# Mutating a minibinder against an Arcicella LytTr DNA-binding domain-containing protein

Target sequence: MNLQPLRPAPFGNFTVKVINLLGKKYLLVPDQAKMRRVLLKDIVRLEGVRNYTLIHLTNGEVMISSRTLKVYDYVLEGADFLRIHKAHLINMKCLHRYEAEGMFAVMQNKDKISISRRKRKDFQDRIAIK

Starting binder: QKYKLSLSSARMLLKILIEAKRDIEEKGDEDEEKKMKKFGRRTVRMIKNVIKNSKEKKEFEEILEKLEKIYQ

In silico complex, binder last:
């Protein structure tokens, strides 16, 4: 007779969050049946597509999350990420330059990301702070 | 630019494109269609590049051909 209280492993809503381990910040993202730890510094940007989020990493990897961009916007609050468009959340540490003529953020991986009209002041204020 | 995708991520991207096509046809949303054409072209290109030397290439070929025509 097995008396060990085995519970089935939950397969459901894993919570996306930021954790700090040994002085490094990670984003915990569901990846199939497990949570994956992703260093914040390795994230170039997050892109909302319908109800999904694409997470673009510095090594060229793209992760797909079934969580909306709004979820990531909340959990990355206070990190050096900025929502510059309804579909774009960028890592300010991965910003290469601002193209003011067309209102683009140019990322270090050369992605050109449109800055929405509503977000221009926030972006401009943020780049004025070193 | 070389992309890295797991096979599960590639399958999820295909799911997104299929869902979007269905919704656009059902609702006729022109703004969503424009946005998804741009995303779809990029995504098909990304998956094709990732799988071109993969054992799983056959799994993707037929569906990518169809999606390429849709999102062209």
């Amino acid at each position: 007779m097995n008396l060990q209280p085995l519970r089935p492993a939950p397969f459901g809503n894993f919570t996306v969050k930021v954790i700090n381990l040994l002085g490094k910040k990670y984003l915990l993202v569901p990846d199939q049946a497990k949570m994956r730890r992703v260093l914040l510094k390795d994230i170039v940007r997050l892109e909302g597509v319908r109800n999904y989020t694409l997470i673009h990493l510095t090594n060229g990897e793209v992760m797909i999350s079934s969580r909306t961009l709004k979820v990531y916007d909340y959990v990355l609050e206070g990190a050096d990420f900025l929502r510059i468009h309804k579909a774009h959340l960028i890592n300010m540490k991965c910003l290469h330059r601002y193209e003011a003529e067309g209102m683009f953020a140019v990322m270090q991986n050369k992605d050109k990301i449109s800055i929405s009209r509503r977000k221009r002041k926030d972006f401009q204020d943020r780049i004025a702070i070193k | 630019q070389k992309y890295k995708l797991s096979l599960s991520s590639a399958r999820m991207l295909l799911k997104i494109l299929i869902e979007a096509k269905r919704d656009i046809e059902e609702k006729g949303d022109e703004d969503e269609e424009k946005k998804m054409k741009k995303f779809g072209r990029r995504t098909v290109r990304m998956i094709k590049n990732v799988i071109k030397n993969s054992k799983e290439k056959k799994e993707f070929e037929e569906i990518l051909e169809k999606l390429e025509k849709i999102y062209q």

All structures and effects on binding below were computed, so they are presumably reasonable guesses rather than measurements.

## 1. A20R and F39T

With A20R and F39T installed, the binder was predicted to be far inferior to the start, which remained the working design. A20 had rested against target R50, and F39 against target V49 and L54. The mutant could not be placed reliably; charge repulsion and lost hydrophobic packing were both plausible causes.

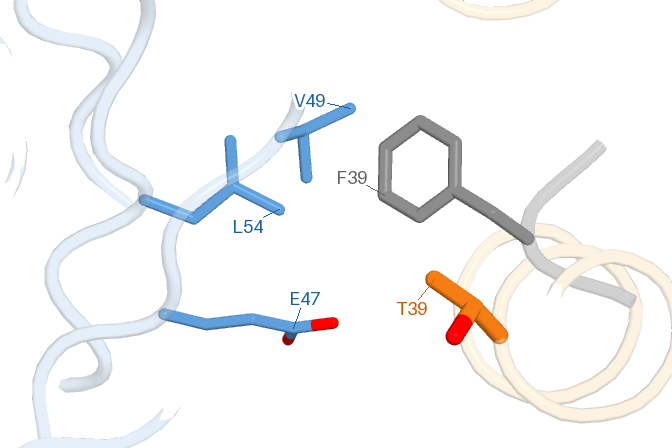
F39T, with the old side chain gray, the new one orange, and target E47, V49 and L54 blue. Each close-up shows one of several predicted models, with close polar atoms joined by dashes; the text counts only contacts that most of the models share.

## 2. K4R and S9Q

K4R and S9Q presumably made binding superior, and both entered the working design. Where serine had hardly reached the target, the longer Q9 hydrogen-bonded to target E61 and the V62 backbone. R4 kept a backbone hydrogen bond to target G60, lost that to V62 and leaned on N59. Either mutation could have supplied the gain.

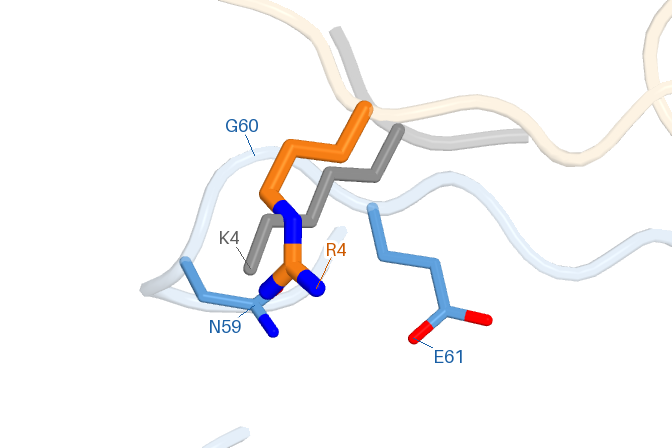
K4R beside target N59, G60 and E61.

## 3. Q9D and L13F

Q9D and L13F yielded a much looser predicted binder. D9 lost glutamine's hydrogen bonds and brought negative charge near target D31 and E61, probably causing repulsion. F13 met target L54 and I64 as leucine had, but binder L5, M12 and D23 lost packing contacts.

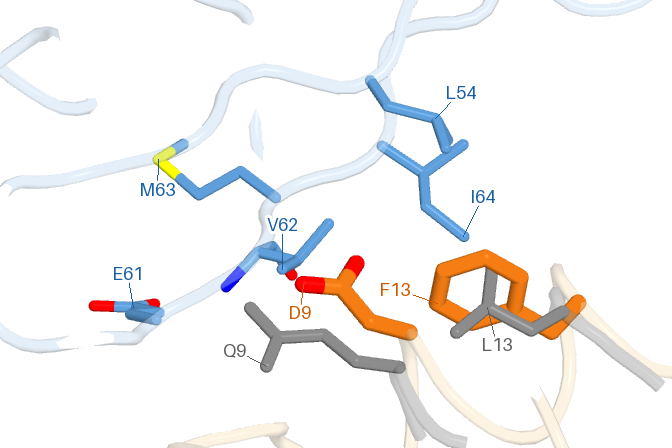
Q9D and L13F with target L54 and E61 through I64.

## 4. S8E and M36S

With S8E and M36S, the binder was expected to be inferior. E8 touched target Q32 without serine's hydrogen bond, while S36 gave up methionine's packing against target V49 and R50. Binder A20, D23 and E32 also lost interactions with R50, suggesting that methionine helped position that arginine.

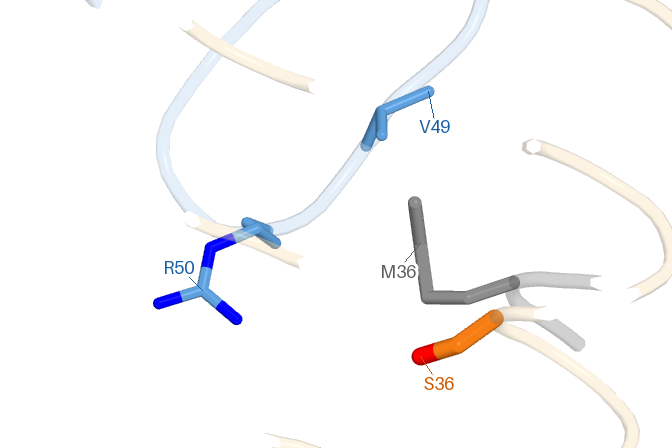
M36S near target V49 and R50.

## 5. Y3F and Q9K

Y3F and Q9K presumably left binding far weaker than the working design's. Y3 had lain against target V62, and Q9 had hydrogen-bonded to the same strand. Losing glutamine's amide may have mattered, but no trustworthy arrangement emerged to show it.

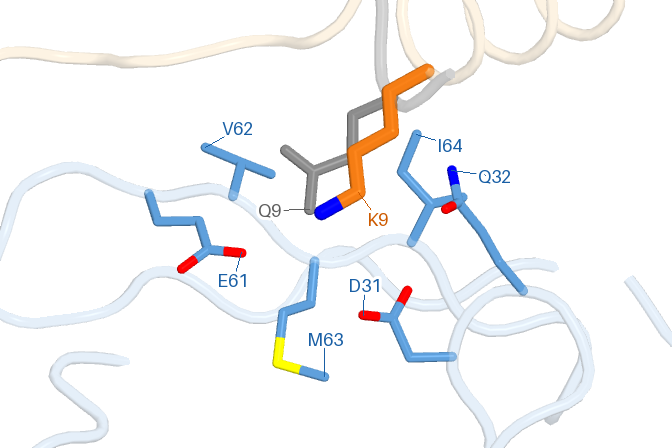
Q9K among target D31, Q32 and E61 through I64.

## 6. S8G and N53R

S8G and N53R yielded a tighter predicted binder, which became the working design. G8 lost the hydrogen bond to target Q32, and binder position 53 made no lasting target contact before or after. Binder Y3 and L13 also shed some packing, so the contacts did not explain the gain.

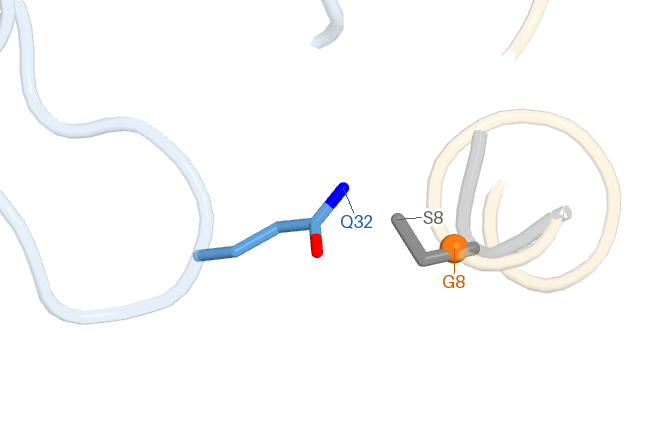
S8G next to target Q32.

## 7. Q1D and F39N

With Q1D and F39N installed, modelled binding was far poorer. The mutant found no dependable placement. Q1 had only grazed target N109 and D111, so the likelier cause was swapping the ring over target V49 and L54 for a small polar group.

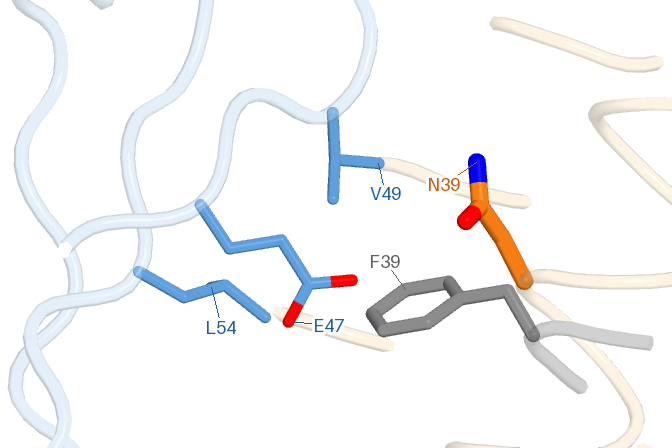
F39N with target E47, V49 and L54.

## 8. K2N and K48R

K2N and K48R presumably made the binder inferior to the working design. Binder position 2 stayed at the fringe, near target G60, and position 48 still had no stable target partner. Binder Y3 and L13 even regained packing, leaving the decline unexplained.

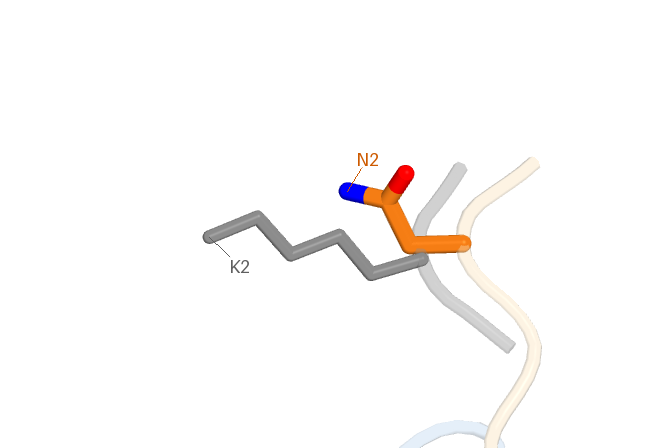
K2N, with no target residue near enough to draw.

## 9. K2N and R4K

K2N and R4K gave a much looser binder in the prediction. N2 remained peripheral. K4 recovered the backbone hydrogen bond to target V62 but lost arginine's packing against N59 and G60. Since the previous mutant also carried K2N and suffered less, arginine's packing may have outweighed the extra bond.

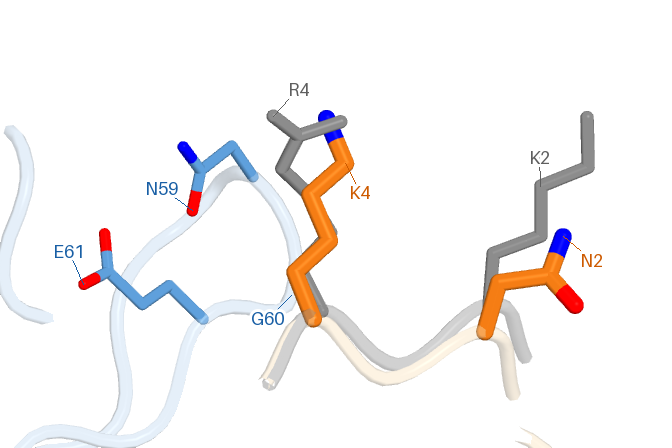
R4K and K2N by target N59, G60 and E61.

## 10. K15R and K35V

Carrying K15R and K35V, the binder was computed to be inferior. R15 lost a glancing contact with target Y52, and V35 removed a positive charge near target K86. Relieving repulsion would ordinarily help, so these contacts offered little explanation.

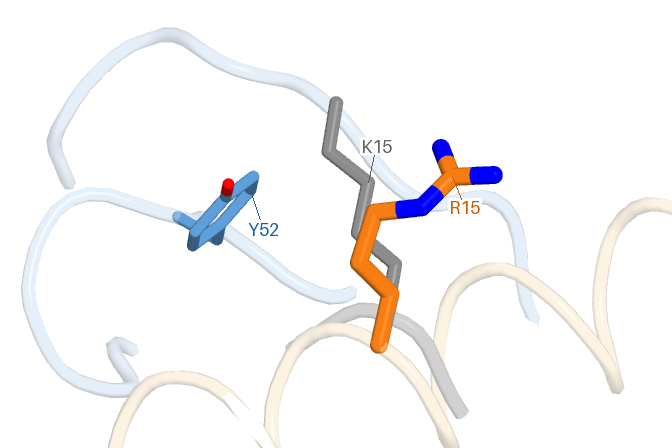
K15R near target Y52.

## 11. E19D and E32F

E19D and E32F presumably weakened binding greatly. The shorter D19 traded a hydrogen bond with target Y52 for a salt bridge to target R50. F32 could not keep glutamate's bridge to that arginine, and binder A20 and D23 stopped packing against it. The new bridge apparently could not repay those losses.

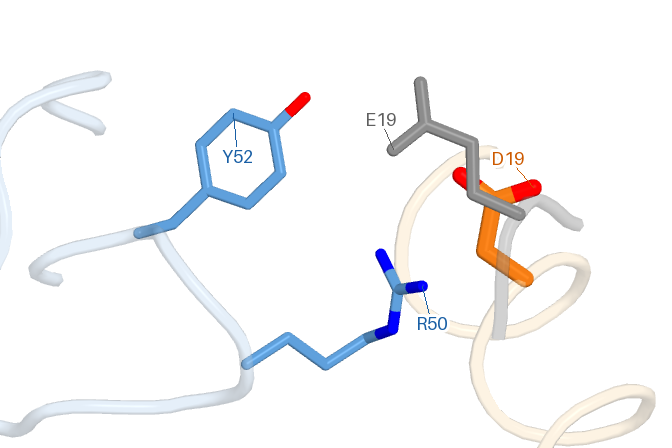
E19D with target R50 and Y52.

## 12. Q9R and M46W

Q9R and M46W yielded a far looser modelled binder. R9 exchanged glutamine's hydrogen bonds for salt bridges to target D31 and E61, but also approached the target's positive R36. W46 gained packing against target L54 and H56, while binder L5 left target V62. Repulsion or crowding may have outweighed the additions.

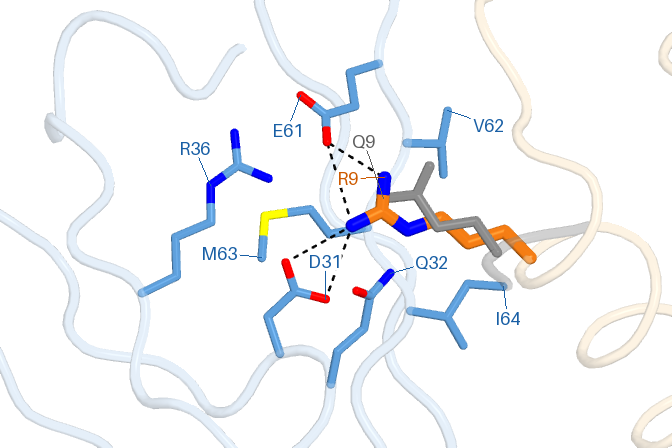
Q9R among target D31, R36, E61 and their neighbours.

## 13. K35D and F39A

With K35D and F39A in place, predicted binding was far inferior. Aspartate might have attracted target K86, but no reliable complex emerged. Removing the ring that covered target V49 and L54 was the more plausible cause.

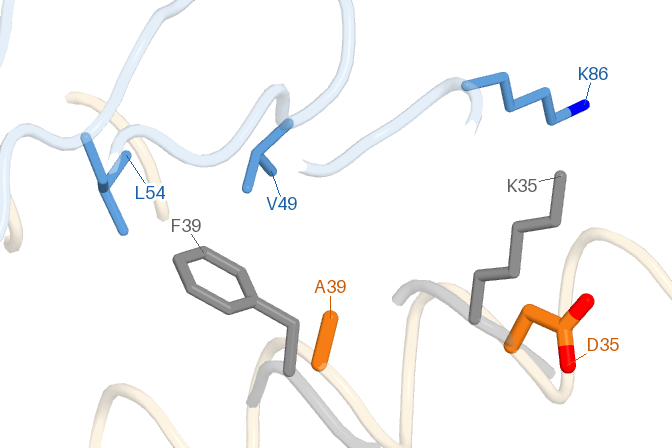
F39A and K35D laid onto the earlier design's pose, with target V49, L54 and K86.

## 14. E19Q and M36A

E19Q and M36A presumably put binding far below the working design's. Q19 rested on target R50 instead of hydrogen-bonding to Y52, and A36 no longer reached target V49 or R50. As in the mutant carrying M36S, binder A20 and E32 lost hold of R50, again suggesting a supporting role for methionine.

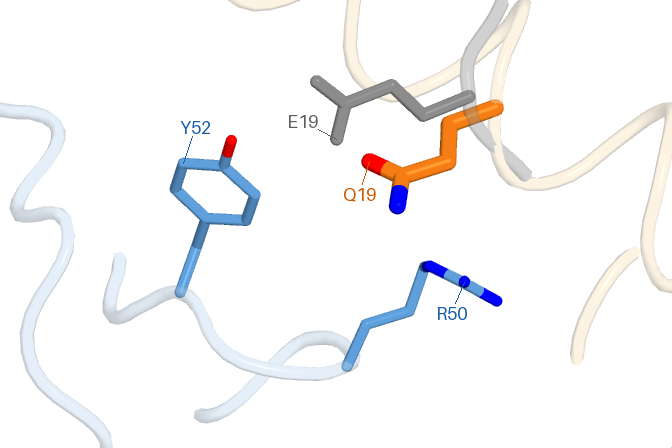
E19Q beside target R50 and Y52.

## 15. R4H and A20Q

R4H and A20Q produced a much looser predicted binder. H4 kept the backbone bond to target G60 and hydrogen-bonded to the N59 backbone. Q20 still touched target R50, and binder E19 gained a bridge to it, but binder D23's packing and E32's bridge disappeared. Glutamine may have crowded a space suited to alanine.

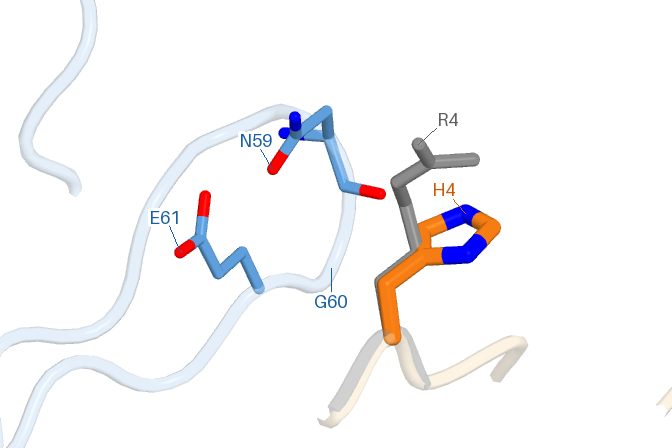
R4H alongside target N59, G60 and E61.

## 16. R4K and M12I

With R4K and M12I installed, the binder was expected to be far inferior. K4 again gained the backbone bond to target V62 and lost contact with N59. The shorter, branched I12 kept target I64 but missed Y52, suggesting that methionine's reach was useful.

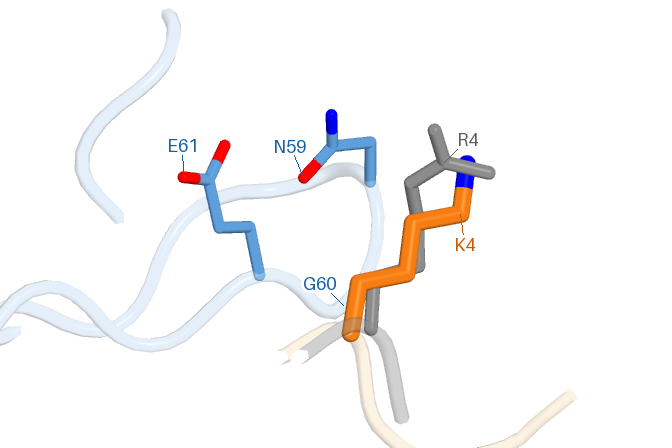
R4K with target N59, G60 and E61.

## 17. F39Y and M46F

F39Y and M46F presumably made binding much weaker, and the mutant could not be positioned with confidence. Tyrosine's hydroxyl may have fitted poorly near target V49 and L54. Alternatively, a rigid ring may have been disruptive in place of binder M46, which had only brushed target V62.

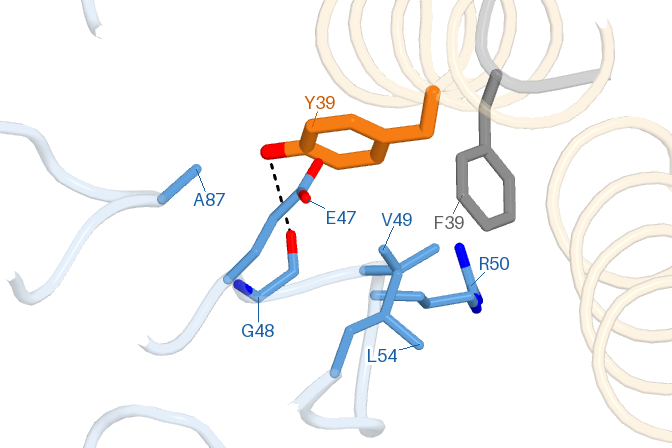
F39Y amid target E47 through R50, L54 and A87.

## 18. Q9L and E19T

Q9L and E19T yielded a far looser computed binder. L9 lay against target V62 and I64 without glutamine's hydrogen bonds, and T19 lost the bond to target Y52. The binder shifted, suggesting that these polar contacts had helped hold it in register.

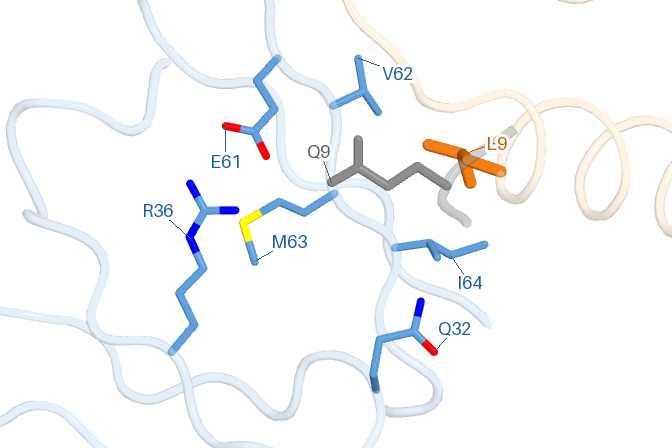
Q9L near target Q32, R36 and E61 through I64.

## What this target wants from a binder

The best design was mutant 6, carrying K4R, S8G, S9Q and N53R. It was predicted to bind far better than the start, with a confidently modelled interface.

Final sequence: QKYRLSLGQARMLLKILIEAKRDIEEKGDEDEEKKMKKFGRRTVRMIKNVIKRSKEKKEFEEILEKLEKIYQ

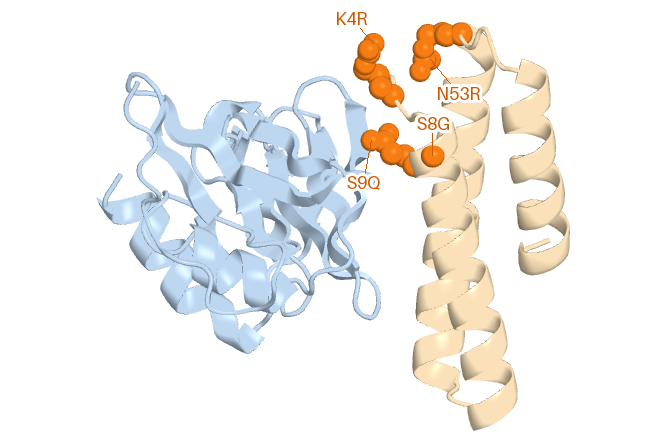
The final complex, with the target pale blue, the binder pale orange and side chains that differ from the start as orange spheres.

Because mutations came in pairs, the preferences at single positions remained inferences. Along target N59 to I64, the predictions favored arginine at binder position 4 and a neutral, hydrogen-bonding glutamine at 9. They also favored hydrophobic cover: binder M12 spanning target Y52 and I64, M36 on target V49 and R50, and F39 on target V49 and L54, with binder L5, L13 and I16 adding packing. Around target R50 and Y52, they favored a binder with a small A20, salt bridges from D23 and E32, and an E19 long enough to hydrogen-bond to the tyrosine.

The predictions argued against replacing binder F39, putting a charge or leucine at 9, shortening 19 or 36, and enlarging 20. They also gave no reward for new salt bridges that came at the expense of existing hydrogen bonds and packing.